Side-chain swaps in a minibinder against a Pararhizobium plasmid stabilization protein

The starting design is a 90-residue minibinder that lays two helices against a plasmid stabilization protein from Pararhizobium. All structures and binding effects described here come from computation rather than experiment.

Target sequence: MRPKRFRLSRLASRDLVEIYKFIAEKNPIAADRLVDELQQKIERFASLGMTGVSREEFREGLRAFFYKNYIIYFRSADSDILVLRIRHGKQKNRADDFPESDMT

Starting binder sequence: DHSASRLMWELLKRFMRALLRLMQRLRRAQSRRRRHRRRRSSRERARRERRIQRALDRFEDKFFDYYDSLQEAMQRAEEEEEEAEEEAEA

The two are predicted to dock like this:
Amino acid sequence: MRPKRFRLSRLASRDLVEIYKFIAEKNPIAADRLVDELQQKIERFASLGMTGVSREEFREGLRAFFYKNYIIYFRSADSDILVLRIRHGKQKNRADDFPESDMT
Amino acid sequence: DHSASRLMWELLKRFMRALLRLMQRLRRAQSRRRRHRRRRSSRERARRERRIQRALDRFEDKFFDYYDSLQEAMQRAEEEEEEAEEEAEA
Repeated sequence: MRPKRFRLSRLASRDLVEIYKFIAEKNPIAADRLVDELQQKIERFASLGMTGVSREEFREGLRAFFYKNYIIYFRSADSDILVLRIRHGKQKNRADDFPESDMT
Repeated sequence: DHSASRLMWELLKRFMRALLRLMQRLRRAQSRRRRHRRRRSSRERARRERRIQRALDRFEDKFFDYYDSLQEAMQRAEEEEEEAEEEAEA
């Protein structure tokens, strides 16, 4: 059985850049560390086949898991997970935050 | 052997560090010009900050034009390999 891989959507990649910018202006070392930690967490989550929690109130098939104050939103497929957004826990979610164009 | 997703992540990391360096250089250049001891109005400071933000936005837009195209190309290549493997097994 091969462990699942991950991919980042366009919006998730842009979310990561925004998170980095917010932290790195004051603490570049902490920003670099967080990016590495997020990568490791997502890779491990996918490889272990973890399922997280449902967030279908926002979109069919939407799931999430947590790292520190961040919420990683994703969908599962047979061979990988697609990370759709990476949001700070204080951010308010809206239905248009998860456009269908990134779902595949 | 997760080369595609690791490559894309490493590209993001390199870009983010370059973006930080550009931001720091632009802000240092602004600080050096303050040696003339002129008072700067809040309007002048806001105008300079907007110029910096526009330069950073342009740099980010150019990167994501490239990044999105590369990601599409890698996705297409993976799809073509999977189709070829399915045809060979059928």

The binder's first helix supplies most of the nonpolar contact. Its W9 sits among target F6, L8, L16, V35, L38, Q39 and I42, and its M16 rests on target L16, V17, Y20 and V35. Alongside them, binder R6, K13, R17 and R27 form salt bridges with target E43, D36, D32 and E25, respectively. The second helix follows a more basic stretch of the target that includes R7, R10 and R14. Each variant alters the binder and is compared with the current lead, initially the starting design.

The first variant pairs H2Y with F64S, and the modelled interface is about as good as before. In the binder's N-terminal loop, Y2 loses the histidine's contact with target R5. On the second helix, the small serine touches target R10 in place of the phenylalanine's partners S13, R14 and V17. New packing elsewhere, including binder L12 on target L16, may offset these losses.

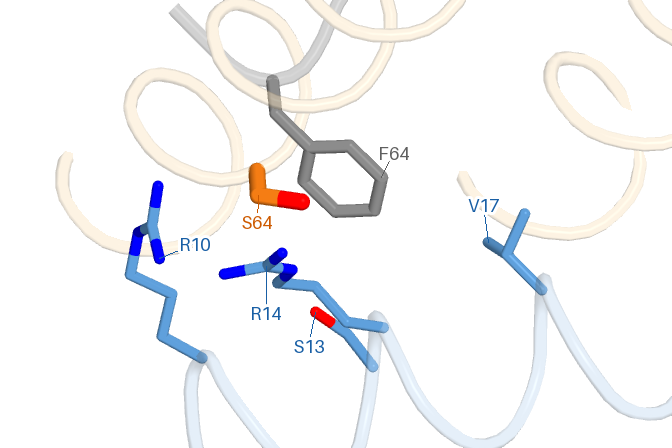
F64S beside target R10, S13, R14 and V17, with the old side chain in gray, the new one in orange and target residues in blue. Only one of the repeated predictions is pictured each time, with dashes for its possible hydrogen bonds; the discussion ignores those that don't recur across predictions.

Q75T has no appreciable effect on predicted stability. The glutamine, on the second helix, packs against R7 in a target strand, whereas the shorter threonine only grazes it. That contact appears to contribute little here.

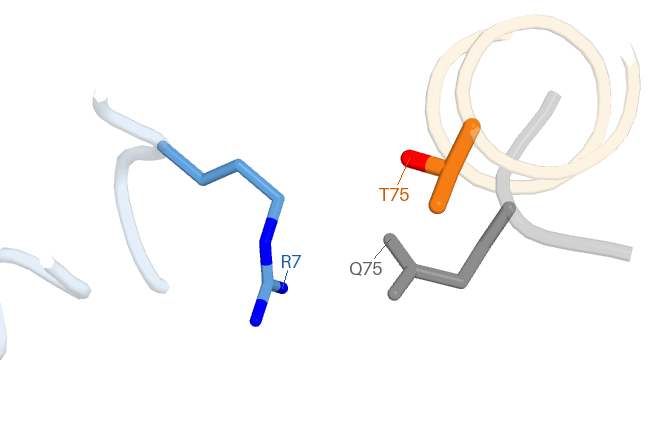
Q75T next to target R7.

With M16L, the modelled interface holds steady. Leucine retains the methionine's packing on target V17, Y20 and V35 but no longer reaches target L16. This nonpolar patch seems to accept either a flexible or a branched hydrophobic side chain.

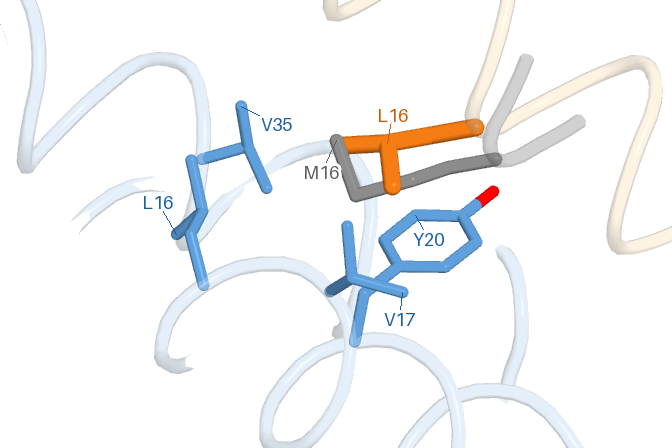
M16L among target L16, V17, Y20 and V35.

Combining L12F and M23L on the first helix is predicted to destabilize the complex, so the starting design remains the lead. F12 extends the leucine's contact with target S13 to L16 and V17, while L23 loses the methionine's hold on target E25. Binder F15 also leaves target V17, and binder M16 leaves target L16. The ring may be displacing its neighbors, but the two swaps cannot be judged separately.

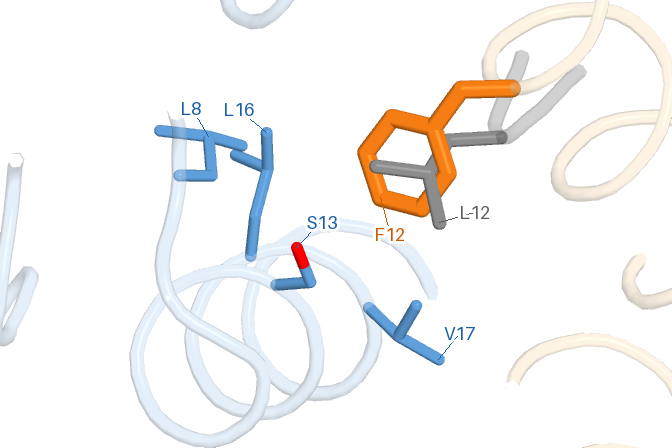
L12F near target L8, S13, L16 and V17.

F64H leaves predicted stability essentially where it was. Histidine keeps the packing on target S13 and R14, trades V17 for R10 and hydrogen bonds to S13. A polar ring is chemically reasonable here, yet the new bond brings no evident net benefit.

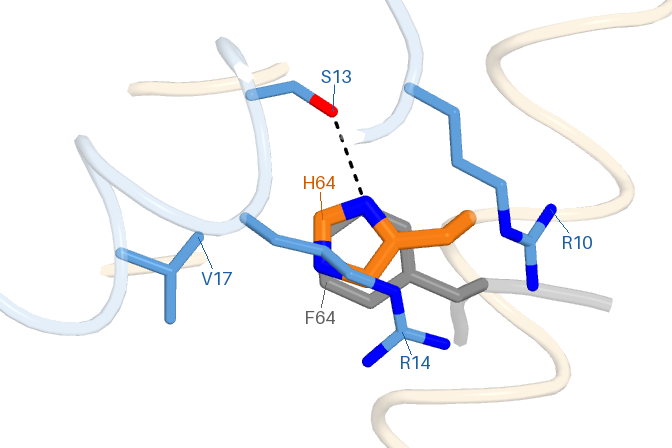
F64H with target R10, S13, R14 and V17.

When the swap at that position is F64L, the modelled interface improves, and this variant becomes the current lead. Leucine also exchanges target V17 for R10 while keeping S13 and R14. Nearby, binder D65 forms a salt bridge with target R10, and binder D61 makes a backbone hydrogen bond with the same arginine. A compact aliphatic group may fit well against the hydrocarbon portions of the two arginines. Histidine has the same packing partners and also gains the D65 bridge, however, so the contacts explain the advantage only in part.

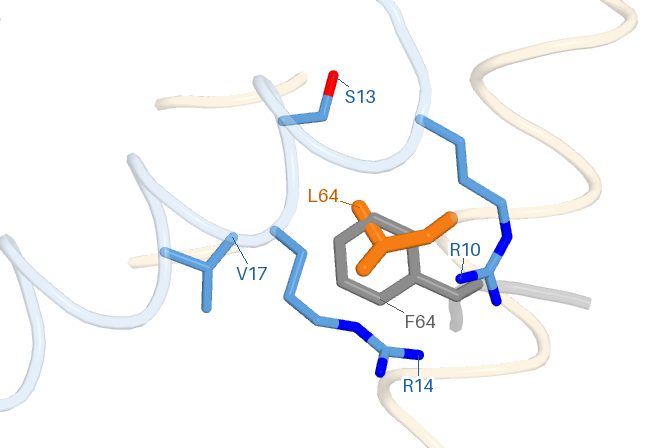
F64L against target R10, S13, R14 and V17.

E78D and E85L together make little difference to the predicted stability of the F64L lead. Toward the end of the second helix, the shorter aspartate loses the glutamate's salt bridge and packing with target R5. Position 85 has no lasting target contact with either residue.

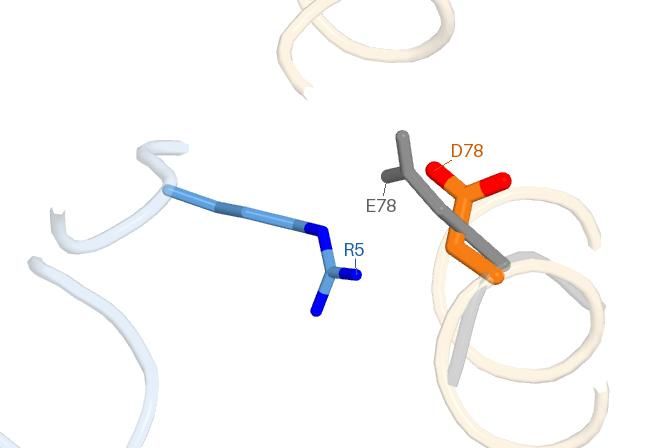
E78D beside target R5.

After E79D, the modelled interface neither improves nor deteriorates. The glutamate scarcely reaches target R5, whereas the aspartate pairs with both R2 and R5. Binder E82 loses its own bridge to that R5 and binder E78 its packing, suggesting that the acidic residues simply trade partners.

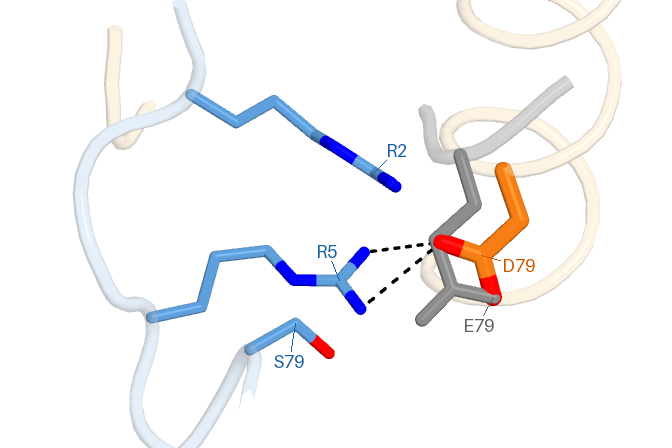
E79D near target R2, R5 and S79.

E78Q is also predicted to be neutral. Glutamine preserves the packing on target R5 but lacks the charge for a salt bridge. As with E78D, this particular ion pair looks dispensable, perhaps because other binder acids lie close by.

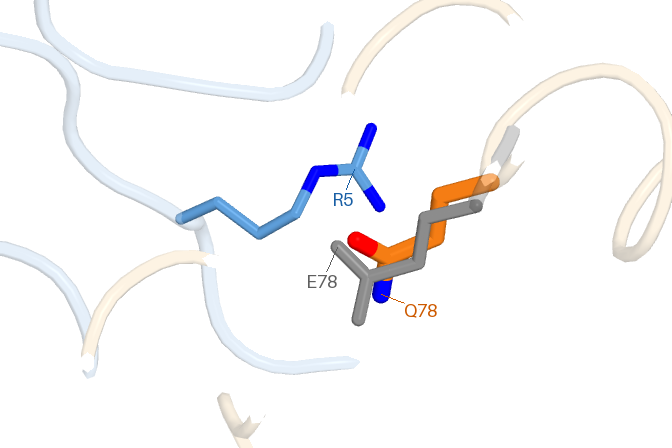
E78Q alongside target R5.

A variant carrying L12F and M23R is modelled as roughly level with the current lead. Binder L12 only brushes the target in this lead, while F12 packs on target L16, V17, Y20 and V35. R23 brings a positive charge near target K21, which the methionine hardly contacted. Binder M16 again loses target L16, and binder W9 loses its hydrogen bond to target Q39, so the added packing may be offset.

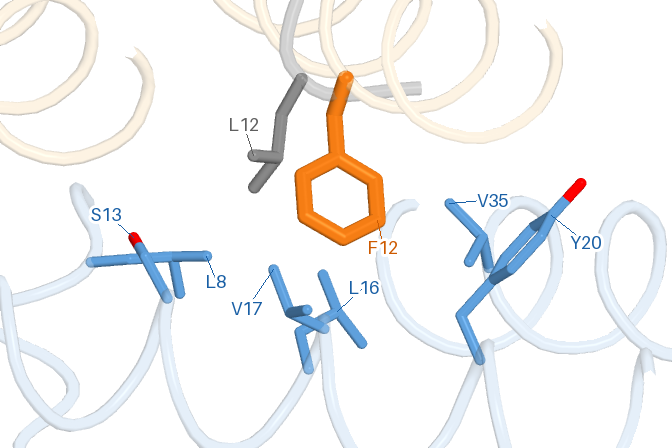
L12F amid target L8, S13, L16, V17, Y20 and V35.

Introducing D57R with Q75T is predicted to stabilize the complex, and both swaps join F64L in the current lead. On the second helix, D57 has no steady partner, but the longer arginine reaches a salt bridge with target E18 and packs on target R14 despite their like charges. Binder E60 gains a bridge to R14 as well. T75 keeps the contact with target R7 and gives up a hydrogen bond to target D80. Since Q75T was neutral in the starting design, the new charge network is a plausible source of the gain, although D57R is not tested alone.

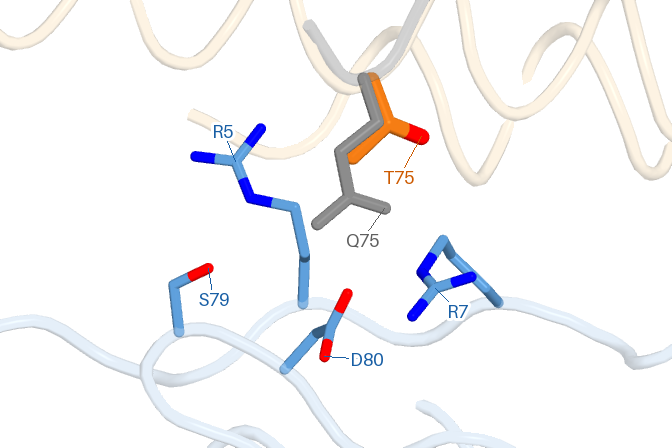
Q75T with target R5, R7, S79 and D80.

On this new lead, L12F plus M23R again yields no clear change in the modelled interface. F12 replaces the leucine's glancing contacts with packing on target L16, V17 and V35, and R23 leaves the methionine's partner, target K21, to pair with target E25. Binder S5 and W9 lose their hydrogen bonds to the target's F6 backbone and Q39, respectively, as S5 switches to Q39. The ring thus seems to accompany a rearrangement with no net gain.

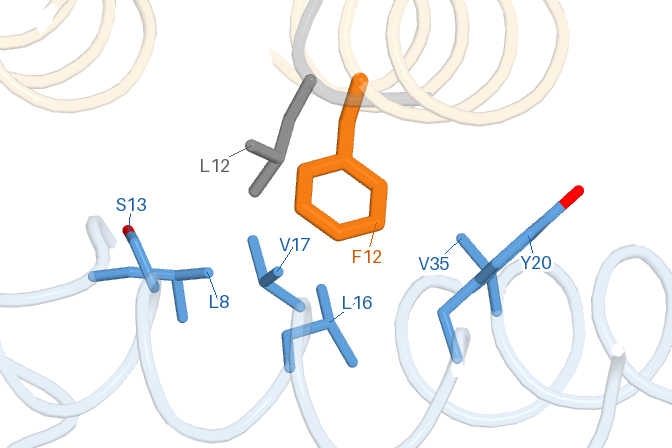
L12F facing target L8, S13, L16, V17, Y20 and V35.

Predicted stability is much the same with L20N. The first-helix leucine covers target A24 and P28, whereas asparagine leans on target Y20, and the bridge from binder R27 to target E25 disappears. Tolerance of a polar residue suggests that this edge depends little on hydrophobic burial.

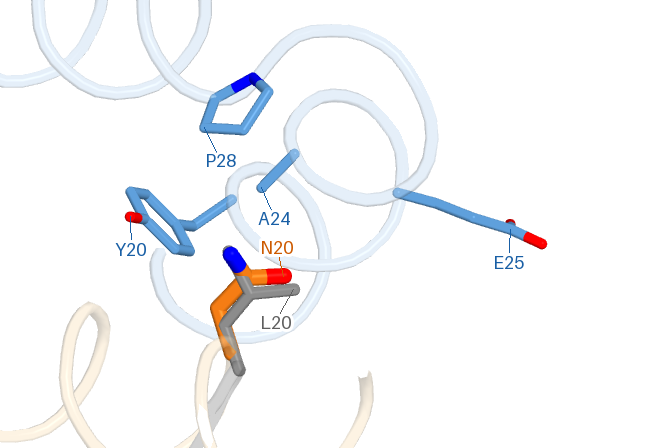
L20N near target Y20, A24, E25 and P28.

Swapping in H2Q and W9M leaves the modelled interface on a par with the current lead. Q2 abandons the histidine's contacts with target P3, K4 and R5. M9 still packs on target F6, L8 and Q39, but loses L16, V35, L38, I42 and the hydrogen bond to Q39, which binder K13 now bonds to instead. The contacts do not explain why so much lost packing costs so little.

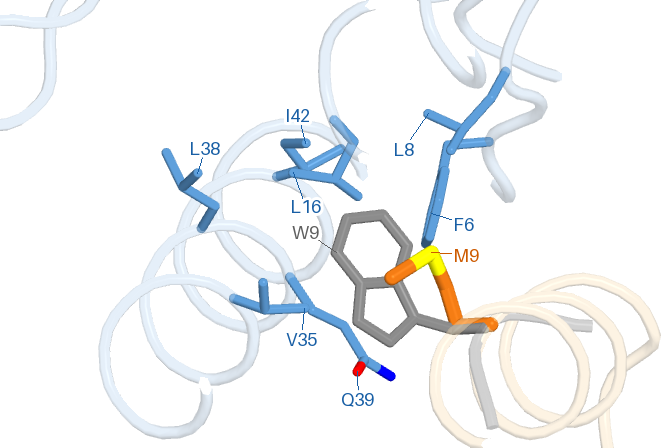
W9M among target F6, L8, L16, V35, L38, Q39 and I42.

M23R alone is predicted neither to stabilize nor to destabilize the complex. Arginine exchanges packing on target K21 for a salt bridge with target E25. Binder L19 and L20 lose contact with target K21 and P28, respectively, which may cancel the benefit of a probably exposed ion pair.

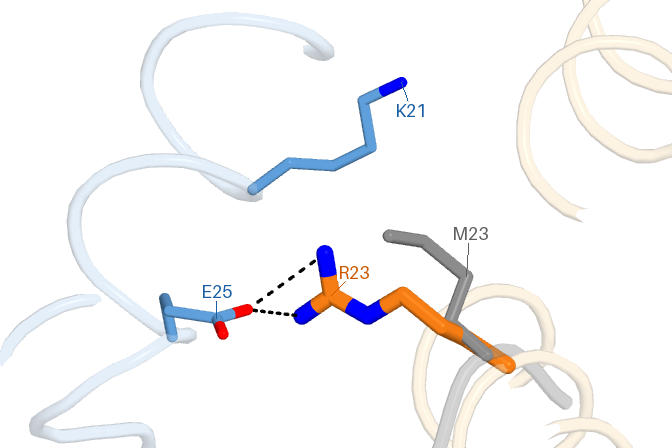
M23R beside target K21 and E25.

With L12Y and D65L, the modelled interface deteriorates sharply, and the pair is discarded. Unlike the loosely placed leucine, Y12 packs on target S13, L16 and V17 and hydrogen bonds to the backbone of S13 and V17. L65 cannot keep the aspartate's bridge to target R10. Binder R6 also loses target E43, binder W9 loses target L38, and binder S5 loses its bond to the target's F6 backbone. Because phenylalanine at 12 can be tolerated, ring bulk alone is an unlikely cause; the tyrosine hydroxyl, the missing charge at 65, or both may be responsible.

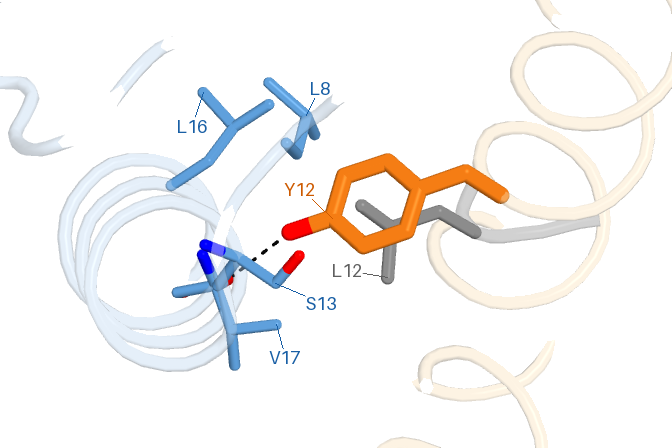
L12Y against target L8, S13, L16 and V17.

Together, M16L and D68E produce no notable shift in predicted stability. The new leucine again keeps target V17, Y20 and V35 while losing target L16. Glutamate at 68 packs and pairs with target R10, which the aspartate only skims in this lead, but binder L64 loses its contact with that arginine. One interaction may merely be replacing another.

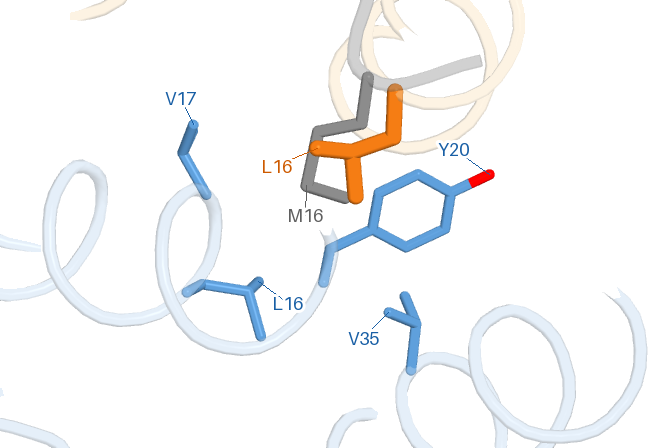
M16L with target L16, V17, Y20 and V35.

The best design overall carries D57R, F64L and Q75T. It is predicted to form a more stable complex than the starting design, and its interface is modelled with confidence.

Final binder sequence: DHSASRLMWELLKRFMRALLRLMQRLRRAQSRRRRHRRRRSSRERARRERRIQRALRRFEDKFLDYYDSLQEAMTRAEEEEEEAEEEAEA

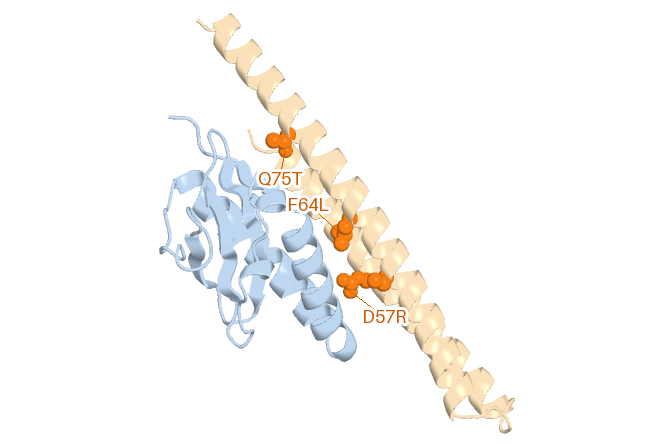
The whole final complex, with the target in pale blue, the binder in pale orange and side chains that differ from the start as orange spheres.

Against this target, the predictions favor a hydrophobic first-helix face bordered by basic residues. Binder positions 9 and 16 cover the nonpolar surface around target F6, L8, L16, V17 and V35. Tryptophan at 9 makes the broadest contact, though methionine is tolerated alongside H2Q, and position 16 takes methionine or leucine. Binder R6, K13, R17 and R27 complement the surrounding acids, though none is varied directly.

Both predicted gains come from the second helix, with changes near target R10, R14 and E18. The favored arrangement has leucine at binder position 64, acids at 60, 61 and 65 facing the target arginines, and arginine at 57 reaching target E18, the last supported only in combination with T75. Binder positions 20, 75, 78 and 79 accept the polar swaps tried. The combinations to avoid are L12F with M23L and, above all, L12Y with D65L. An aromatic ring at 12 adds contacts but never comes with a predicted improvement, so the models favor keeping leucine there and preserving the acidic partners of target R10.